Q: The target is a bacterial HPt domain-containing protein, and the binder is an antibody Fv with two chains, VH and VL. Residues are numbered sequentially along each chain.
Target: MDFKHLANELGVGEDIFIELVDSWINSTGEDIVTLESVRDASDINKAVDYAHKIKGASFQLGFNEIAEVAKSVEIRARSGSIEGLAAALGELRTKRVEIMEFRKNFPTHA
Starting binder: VH: QVQLVQSGAEVKKPGASVKVSCRASGYNIADYATHWVRQAPGQGLEWMGWSIAKFGLTNYTQKFQGRVTLTTDTSINTAYMELSRLRPDDTAVYYCARGEGFLGGKHEIDPWGQGTLVTVSS VL: QSVLTQPPSASGSPGQSVTISCTGTSNDIAKLDYVSWYQHHPGKAPKLMIYEVSYRHSGVPDRFSGSKSGNTASLTVSGLQAEDEADYYCNSLINRRYWVFGGGTKLTVL

Predicted starting complex, target first:
Amino acid sequence: MDFKHLANELGVGEDIFIELVDSWINSTGEDIVTLESVRDASDINKAVDYAHKIKGASFQLGFNEIAEVAKSVEIRARSGSIEGLAAALGELRTKRVEIMEFRKNFPTHA
Amino acid sequence: QVQLVQSGAEVKKPGASVKVSCRASGYNIADYATHWVRQAPGQGLEWMGWSIAKFGLTNYTQKFQGRVTLTTDTSINTAYMELSRLRPDDTAVYYCARGEGFLGGKHEIDPWGQGTLVTVSS
Amino acid sequence: QSVLTQPPSASGSPGQSVTISCTGTSNDIAKLDYVSWYQHHPGKAPKLMIYEVSYRHSGVPDRFSGSKSGNTASLTVSGLQAEDEADYYCNSLINRRYWVFGGGTKLTVL
């Protein structure tokens, strides 16, 4: 994970990129909690909507592995299935923690 | 209803500048990207750039480097595109359009303003 | 650099199907899920039809469909109607930073 490179690809300063990462950490944490509440097909649209949100936000910041996990949830949910959701949420939690550790160790600016 | 309303047609001479306004209603323009796209006569759509007022961010193609300025006045929910050093081949219809800001998850461009014809002639 | 190539024209009779292609000069389309299709009638604003390759925008008839294979995205219009006569543009997000439109396809209904 190389936040300097990702900021440069996005065309933003590192300070702005770090602000976006902090927002992503908070928003994705909330979205994961929401996805944990999905129990069956009666909530399938919630799975679609929140998986789509995590996918798009992660892709925009260059977190491609995270975006692919969310994409798999979205695709299955659009076909009417929440199969694999619990496993995907576990992976999303792990990857979010990894981003948080990179963020914590990233030098801040004045 | 989500809507973008642009300023009226403009006629300019080569070397002048033009500033097109794009007023949003039904949403807070600060929270979204505003895209600018133009279409010259007989040509296709050409993406020029976007701005996201919340983060003070702009991005545009290298073709317009040094000639385009994208700004937003959040107090009146309005975005602006200013194109300087106009040439006759800048004659086009200029569109603003909404894009999703960061963390919204969408990357498509919708809705669009009605377009603003800018004619550059001597 | 990625350039999106579309045929300059396509045509069909009412009730038939027409497919419009959009081919990248790199693998950008194959790697990205953010290809969109816009319908543009002369004198009106462009209208979003398909986003993220294959999802119909709200209010778009199901006779419009999108797909991709390799480095080529496709818009298919089935059950062709007179009002479908318009210019059609593909669009893709390049390097998470730039939007690029294809050259456009004039669809004529015969």
Structures and effects on binding alike are computed, read from how a structure prediction model scored each interface; none is measured. First, VH Leu103 in CDR-H3. I'd be much obliged if you could tell me whether L103E improves the affinity of this binder for the target.

A: No, predicted affinity drops sharply, so the starting design remains the running best. Leu103 packs against target Ser23 and Trp24. Glu103 hydrogen-bonds to Ser23 but loses that packing, and VH His107 loses its hydrogen bond to the backbone of target Gly56. Probably a charged side chain is a poor substitute for a greasy one beside Trp24.

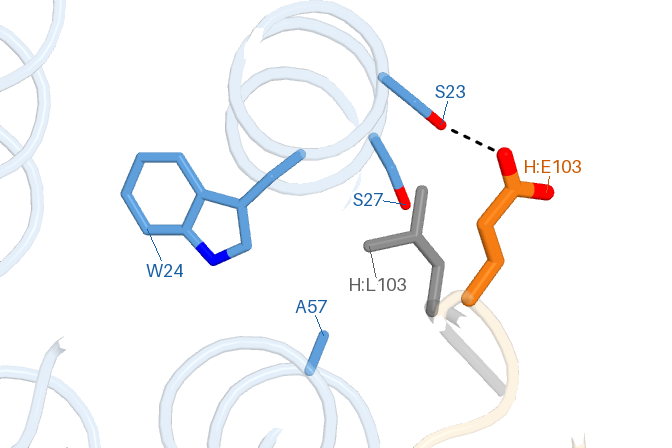
VH L103E with target Ser23, Trp24, Ser27 and Ala57; old side chain gray, new one orange, target residues blue. Only one of the repeated predictions is pictured each time, with dashes for its possible hydrogen bonds; the text counts only contacts that most of the models share.

Q: Now three VL edits together: Y34S in CDR-L1, with R96G+R97S in CDR-L3. Does this mutant compromise recognition of the target?

A: Yes, recognition is badly compromised in the prediction, and the running best stays. Before the edits, Tyr34 packs on target Phe59, Arg96 forms a salt bridge with Glu9 and packs on Phe59 and Gly62, and Arg97 packs on Leu10 and Gly11. The mutant's binding mode is too uncertain to read new contacts. Losing an aromatic ring and two positive charges at once plausibly hurts, but the edits can't be ranked.

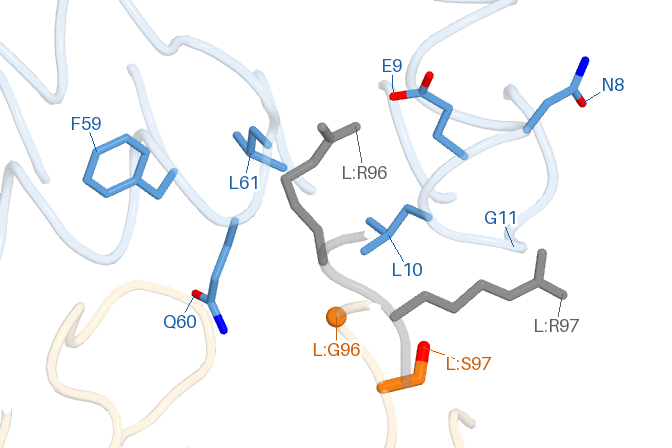
VL R96G and R97S near target Glu9, Leu10, Gly11 and Phe59.

Q: Next, VH T58I in CDR-H2 plus VL K31N+D33E in CDR-L1. Is this a poorer binder of the target than the running best?

A: No, it is predicted to be an equivalent binder, and it isn't carried forward. VL Asp33 forms a salt bridge with target Lys71, and Glu33 keeps it, which may be why so little changes: the negative charge survives. VH residue 58 has no lasting contact before or after, while VL Asn31 only grazes Phe59. Some packing by VH Phe55, Leu57 and Phe102 is lost, without a visible penalty.

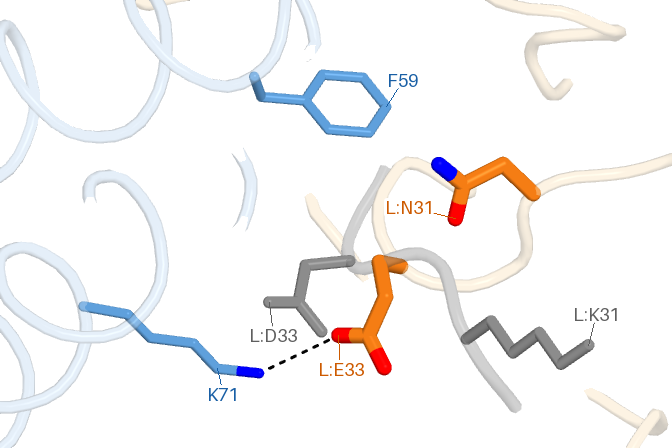
VL D33E and K31N beside target Lys71 and Phe59.

Q: Back in CDR-H3, take VH L103R+G104R. Where does this mutant stand relative to the running best in terms of binding the target?

A: Far behind the reference, by prediction, so nothing is carried forward. Leu103 starts out packed on target Ser23 and Trp24, and Gly104 lies at the edge of Lys53. No trustworthy placement emerges for either arginine. One likely problem is charge: two positive side chains are being added near a lysine.

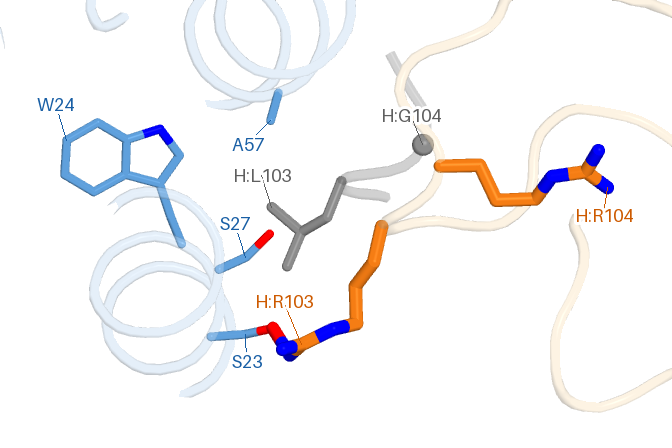
VH L103R and G104R, with target Ser23, Trp24, Ser27 and Ala57.

Q: VH F55Y in CDR-H2, VL Y55V in CDR-L2 and VL R96Q in CDR-L3, all together. Up, down or flat: binding after these edits?

A: Down, and by a wide margin in the prediction; the running best is unchanged. VH Phe55 packs on target Glu19 and Leu20, VL Tyr55 on Arg78, and VL Arg96 pairs with Glu9. The new interface can't be read with confidence. Glutamine's lack of charge rules out the Glu9 salt bridge, a plausible contributor, though the three edits can't be separated.

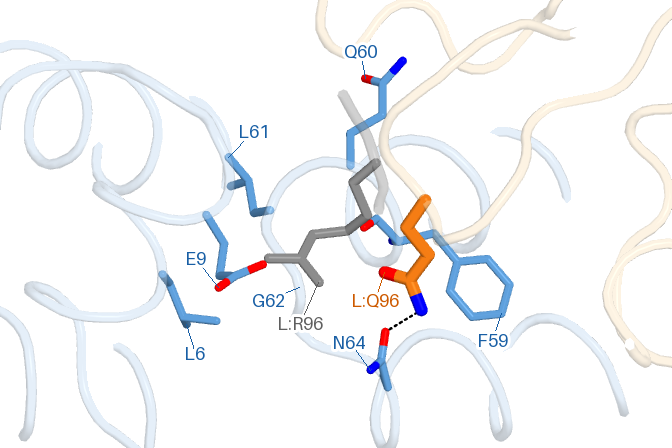
VL R96Q with target Glu9, Phe59, Gln60 and Gly62.

Q: Consider VH F55K+L57E in CDR-H2, with G101M in CDR-H3. I'd be obliged to know whether this mutant improves affinity for the target.

A: No, predicted affinity drops, and the running best stays. There are gains: Lys55 forms a salt bridge with target Asp15 and packs on Ile16, Glu57 keeps its packing on Val12 and Ile16 and hydrogen-bonds to the backbone of Gly13, and Met101 reaches Leu20. But Phe55's packing on Glu19 and Leu20 goes, and VH Phe102 lets go of Leu10 and Gln60. The new polar links apparently don't repay the cost of putting charges in a largely apolar patch.

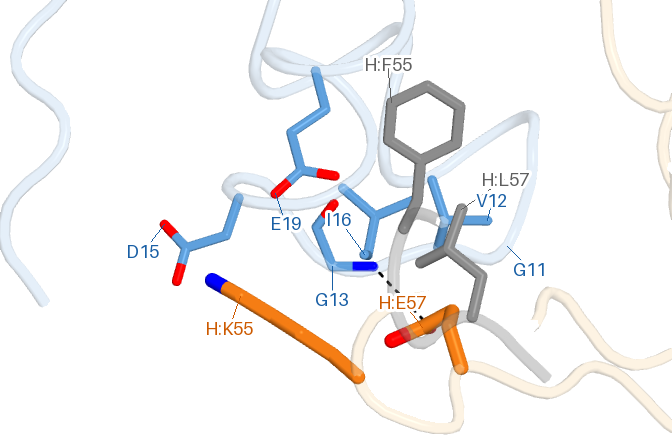
VH F55K and L57E near target Val12, Gly13, Asp15, Ile16 and Glu19, with the old binder laid onto the new pose.

Q: VH L57I in CDR-H2 with F102M in CDR-H3. Does this pair compromise recognition of the target?

A: No, recognition is predicted to improve, and both edits are carried forward. Ile57 packs on target Val12 and Ile16 just as Leu57 does, and Met102 keeps Phe102's contacts with Leu10, Leu20 and Gln60. The listed contacts therefore don't explain the gain, nor show which edit brings it. Both positions do stay apolar.

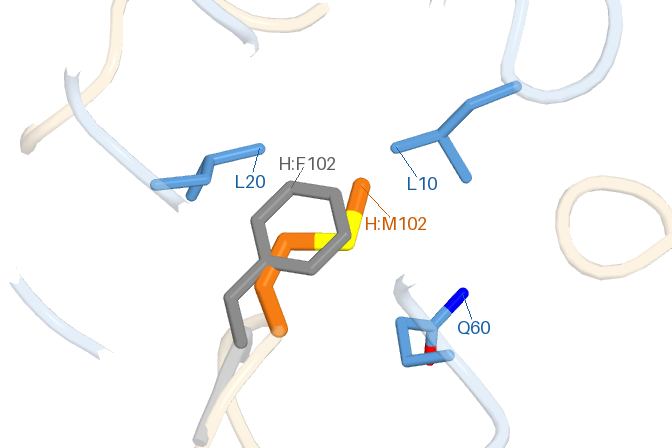
VH F102M against target Leu10, Leu20 and Gln60.

Q: On that new running best, VL Y34L in CDR-L1 and R97K in CDR-L3. Is this mutant a poorer binder of the target?

A: Yes, a much poorer binder, according to the prediction, and it is set aside. Tyr34 packs on target Phe59; Leu34 has no lasting contact. Arg97 hydrogen-bonds to the backbone of Glu9 and packs on Leu10 and Gly11; Lys97 merely grazes Glu9. New backbone hydrogen bonds from VH Leu103 to Gln60 and VH Gly105 to His52 don't compensate. Losing the ring-to-ring contact at Phe59 may matter, but so may the shrunken contact at 97.

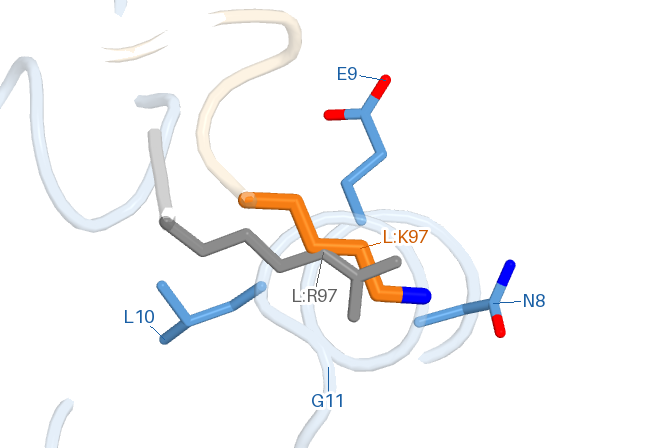
VL R97K near target Asn8, Glu9, Leu10 and Gly11.

Q: Three CDR-H2 edits in VH: K54L+I57H+N59Q. Where does the mutant stand relative to the running best?

A: Far behind the reference in predicted binding, so the running best holds. Ile57 packs on target Val12 and Ile16, while Lys54 brushes Glu19 and Asn59 brushes Leu10 and Gly11. The mutant's pose is too uncertain to show what replaces them. Polar histidine is probably a weaker match for Val12 and Ile16, but the other two edits could share the blame.

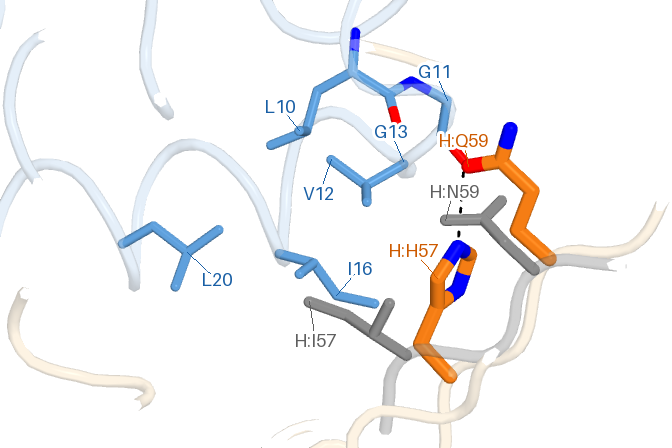
VH I57H and N59Q around target Leu10, Gly11, Val12 and Ile16.

Q: A single edit now: VH G101F in CDR-H3. Up, down or flat?

A: Up, by prediction, and G101F is carried forward. Gly101 has no lasting contact with the target; Phe101 packs on Leu20 and Gln60. Its neighbor Met102 shifts too, losing Leu10 but gaining Ser23, Trp24 and Leu61, while Leu103 gives up Trp24. As the only edit, G101F earns the credit, probably because a large apolar ring adds contact where glycine offers no side chain.

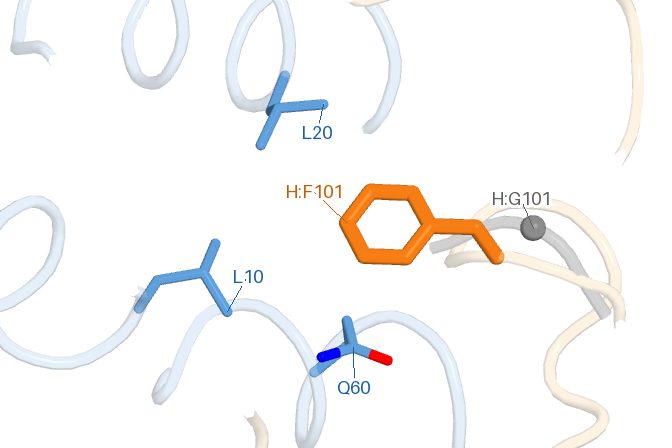
VH G101F with target Leu10, Leu20 and Gln60.

Q: VH M102L+H107F in CDR-H3, with VL L93R in CDR-L3. Does this mutant improve predicted affinity for the target?

A: Yes, predicted affinity improves, and all three edits are carried forward. Leu102 keeps target Leu20, Ala57, Gln60 and Leu61 but drops Ser23 and Trp24. Phe107 packs on Gly56, giving up His107's hydrogen bond to that residue's backbone and its packing on Gln60. VL Leu93 only skims Phe59, whereas Arg93 packs on it and hydrogen-bonds to Gln60. That added polar link may help, though the gain belongs to the trio.

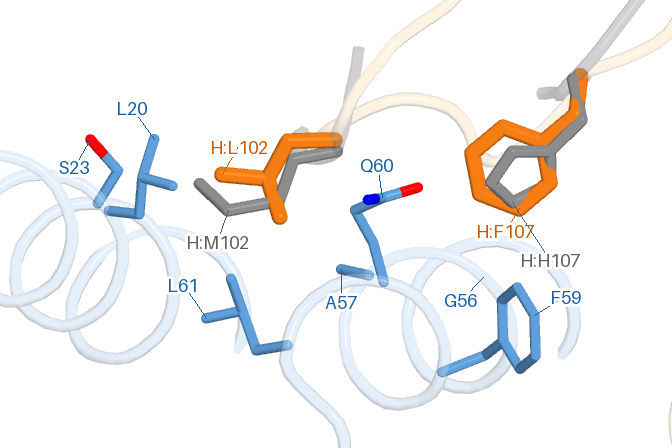
VH M102L and H107F among target Leu20, Gly56, Ala57, Gln60 and Leu61.

Q: VH L102M+K106N in CDR-H3, plus VL K31N in CDR-L1. Does this compromise recognition of the target?

A: No, predicted recognition is essentially unaffected, and the running best stays. Met102 keeps all of Leu102's contacts and regains target Ser23. VH residue 106 skims His52 either way, and VL residue 31 has no lasting contact either way. VL Leu32 loses its packing on Phe59. The likely reading is that two flexible apolar side chains do much the same job at 102.

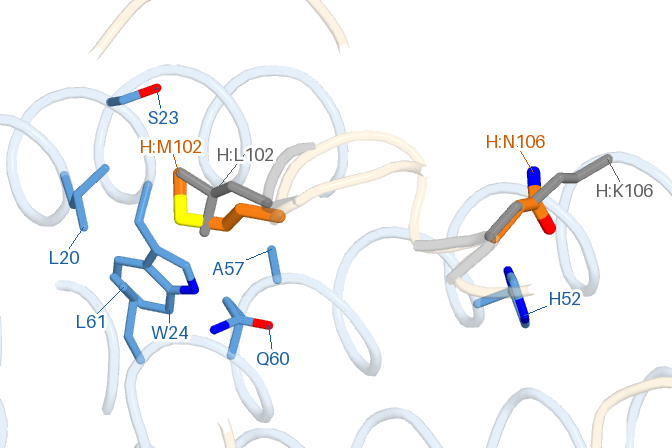
VH L102M and K106N with target Leu20, Ser23, His52, Gln60 and Leu61.

Q: L102M again in VH, this time with VL R93L+I94L in CDR-L3. Is it a poorer binder than the running best?

A: Yes, a poorer binder by prediction, so it isn't carried forward. Met102 again keeps Leu102's contacts and adds target Trp24. VL Leu93 still packs on Phe59 but loses Arg93's hydrogen bond to Gln60, and residue 94 has no lasting contact before or after. VH Leu103 also loses Ser27, and VL Leu32 loses Phe59. Since L102M also appears in the level mutant before this one, the lost polar link at VL 93 is a reasonable suspect, not a proven cause.

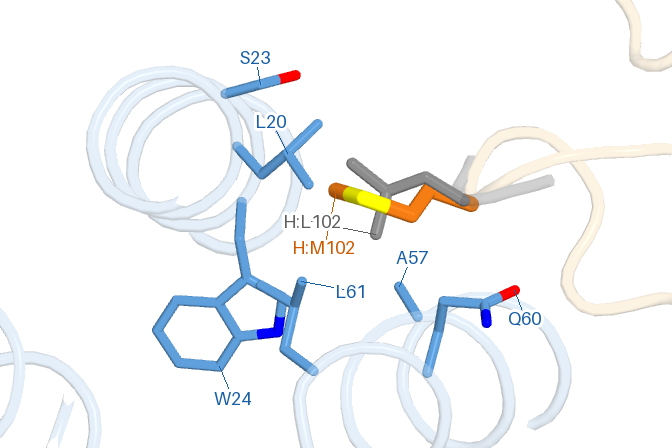
VH L102M near target Leu20, Trp24, Ala57, Gln60 and Leu61.

Q: VH F55V in CDR-H2 with L102V in CDR-H3. Where does this mutant stand?

A: Far behind the reference, the prediction says, and the running best is kept. Phe55 packs on target Glu19 and Leu20; Val55 touches Ile16 instead. Val102 keeps Leu20 and Leu61 but loses Ala57 and Gln60. Both replacements are apolar but smaller, so lost bulk is the likely theme, with no way to divide the loss between them.

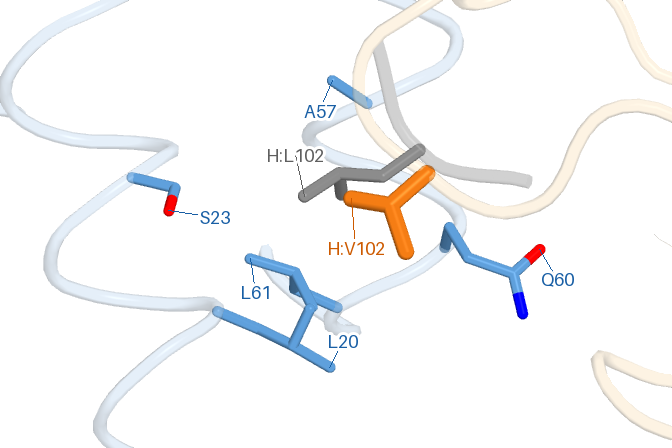
VH L102V with target Leu20, Ala57, Gln60 and Leu61.

Q: VH F101G+F107H, both in CDR-H3. Up, down or flat?

A: Down, with a large predicted loss; neither edit is kept. Gly101 loses Phe101's packing on target Leu20 and Gln60, while His107 still packs on Gly56. VH Phe55, Ile57 and Leu102 each lose a contact as well. The missing ring at 101 is a likely contributor, in keeping with the gain from G101F alone, but H107's share stays unknown.

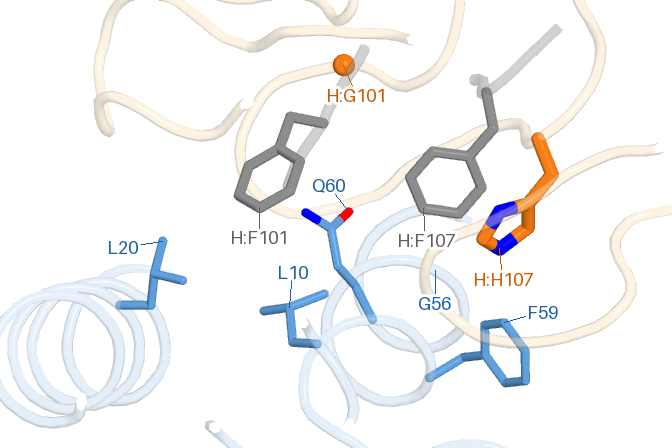
VH F101G and F107H near target Leu20, Gly56, Phe59 and Gln60.

Q: And VH G104D+F107W, also in CDR-H3: does this pair improve affinity?

A: No, predicted affinity drops heavily, and the running best stands. Trp107 packs on target Gly56, Phe59 and Gln60, more than Phe107 manages. Asp104 just grazes Lys53, where Gly104 also grazes His52. VH Phe55 loses Glu19, and Leu103 trades Ser27 for Ser23. These contacts don't account for so large a fall.

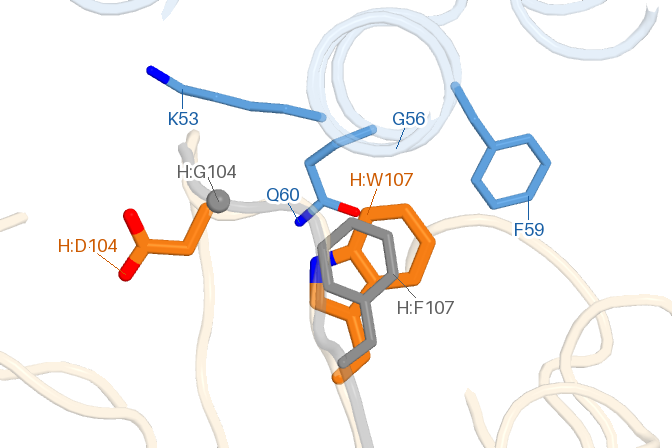
VH G104D and F107W with target Lys53, Gly56, Phe59 and Gln60.

Q: Which design finishes best, and what does it contain?

A: The mutant that brought in M102L, H107F and L93R. Relative to the start it carries L57I, G101F, F102L and H107F in VH and L93R in VL, and it is predicted to bind far better.
Final binder: VH: QVQLVQSGAEVKKPGASVKVSCRASGYNIADYATHWVRQAPGQGLEWMGWSIAKFGITNYTQKFQGRVTLTTDTSINTAYMELSRLRPDDTAVYYCARGEFLLGGKFEIDPWGQGTLVTVSS VL: QSVLTQPPSASGSPGQSVTISCTGTSNDIAKLDYVSWYQHHPGKAPKLMIYEVSYRHSGVPDRFSGSKSGNTASLTVSGLQAEDEADYYCNSRINRRYWVFGGGTKLTVL

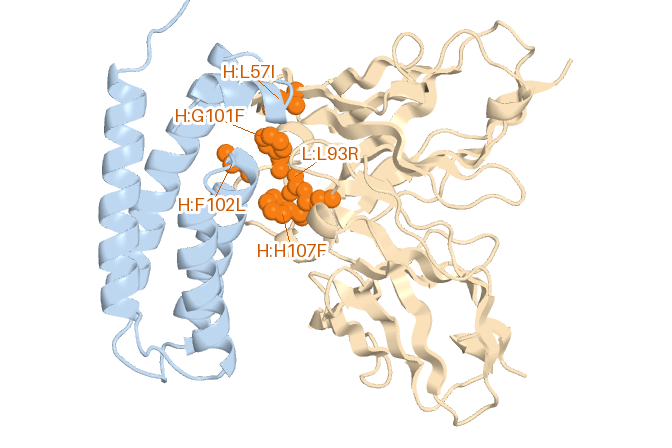
The whole final complex, target pale blue and binder pale orange, with side chains that differ from the start as orange spheres.

Q: So what does this target want from a binder?

A: The predictions favor an apolar VH surface flanked by charged and aromatic VL contacts.

In VH, keep Phe55 over target Glu19 and Leu20; mutants with Tyr, Lys or Val there all fall, though always alongside other edits. Position 57 suits Leu or Ile against Val12 and Ile16, while mutants carrying Glu or His do worse. Position 101 wants Phe, the clearest gain. At 102, Leu and Met look interchangeable, and the mutant with Val falls. Keep Leu103 apolar: Glu alone is costly, and the mutant with Arg also fails. Phe107 belongs to the best design, but its own effect is never isolated. Gly104 is best left alone, since mutants with Arg or Asp there lose heavily.

In VL, an acid at 33, Asp or Glu, answers target Lys71. Tyr34 suits Phe59, Arg96 pairs with Glu9, and Arg97 covers Leu10 and Gly11; mutants that change these fall, always in combination. Arg93 adds a link to Gln60 and looks worth keeping. Glu52, never varied, binds His52 and Lys55 despite sitting close to Glu74.

Avoid charges in the apolar VH patch, shrinking its large side chains, and stripping the arginines from CDR-L3. Nor should extra contacts be trusted alone: the Trp107 mutant has more at that position and is still predicted to be far worse.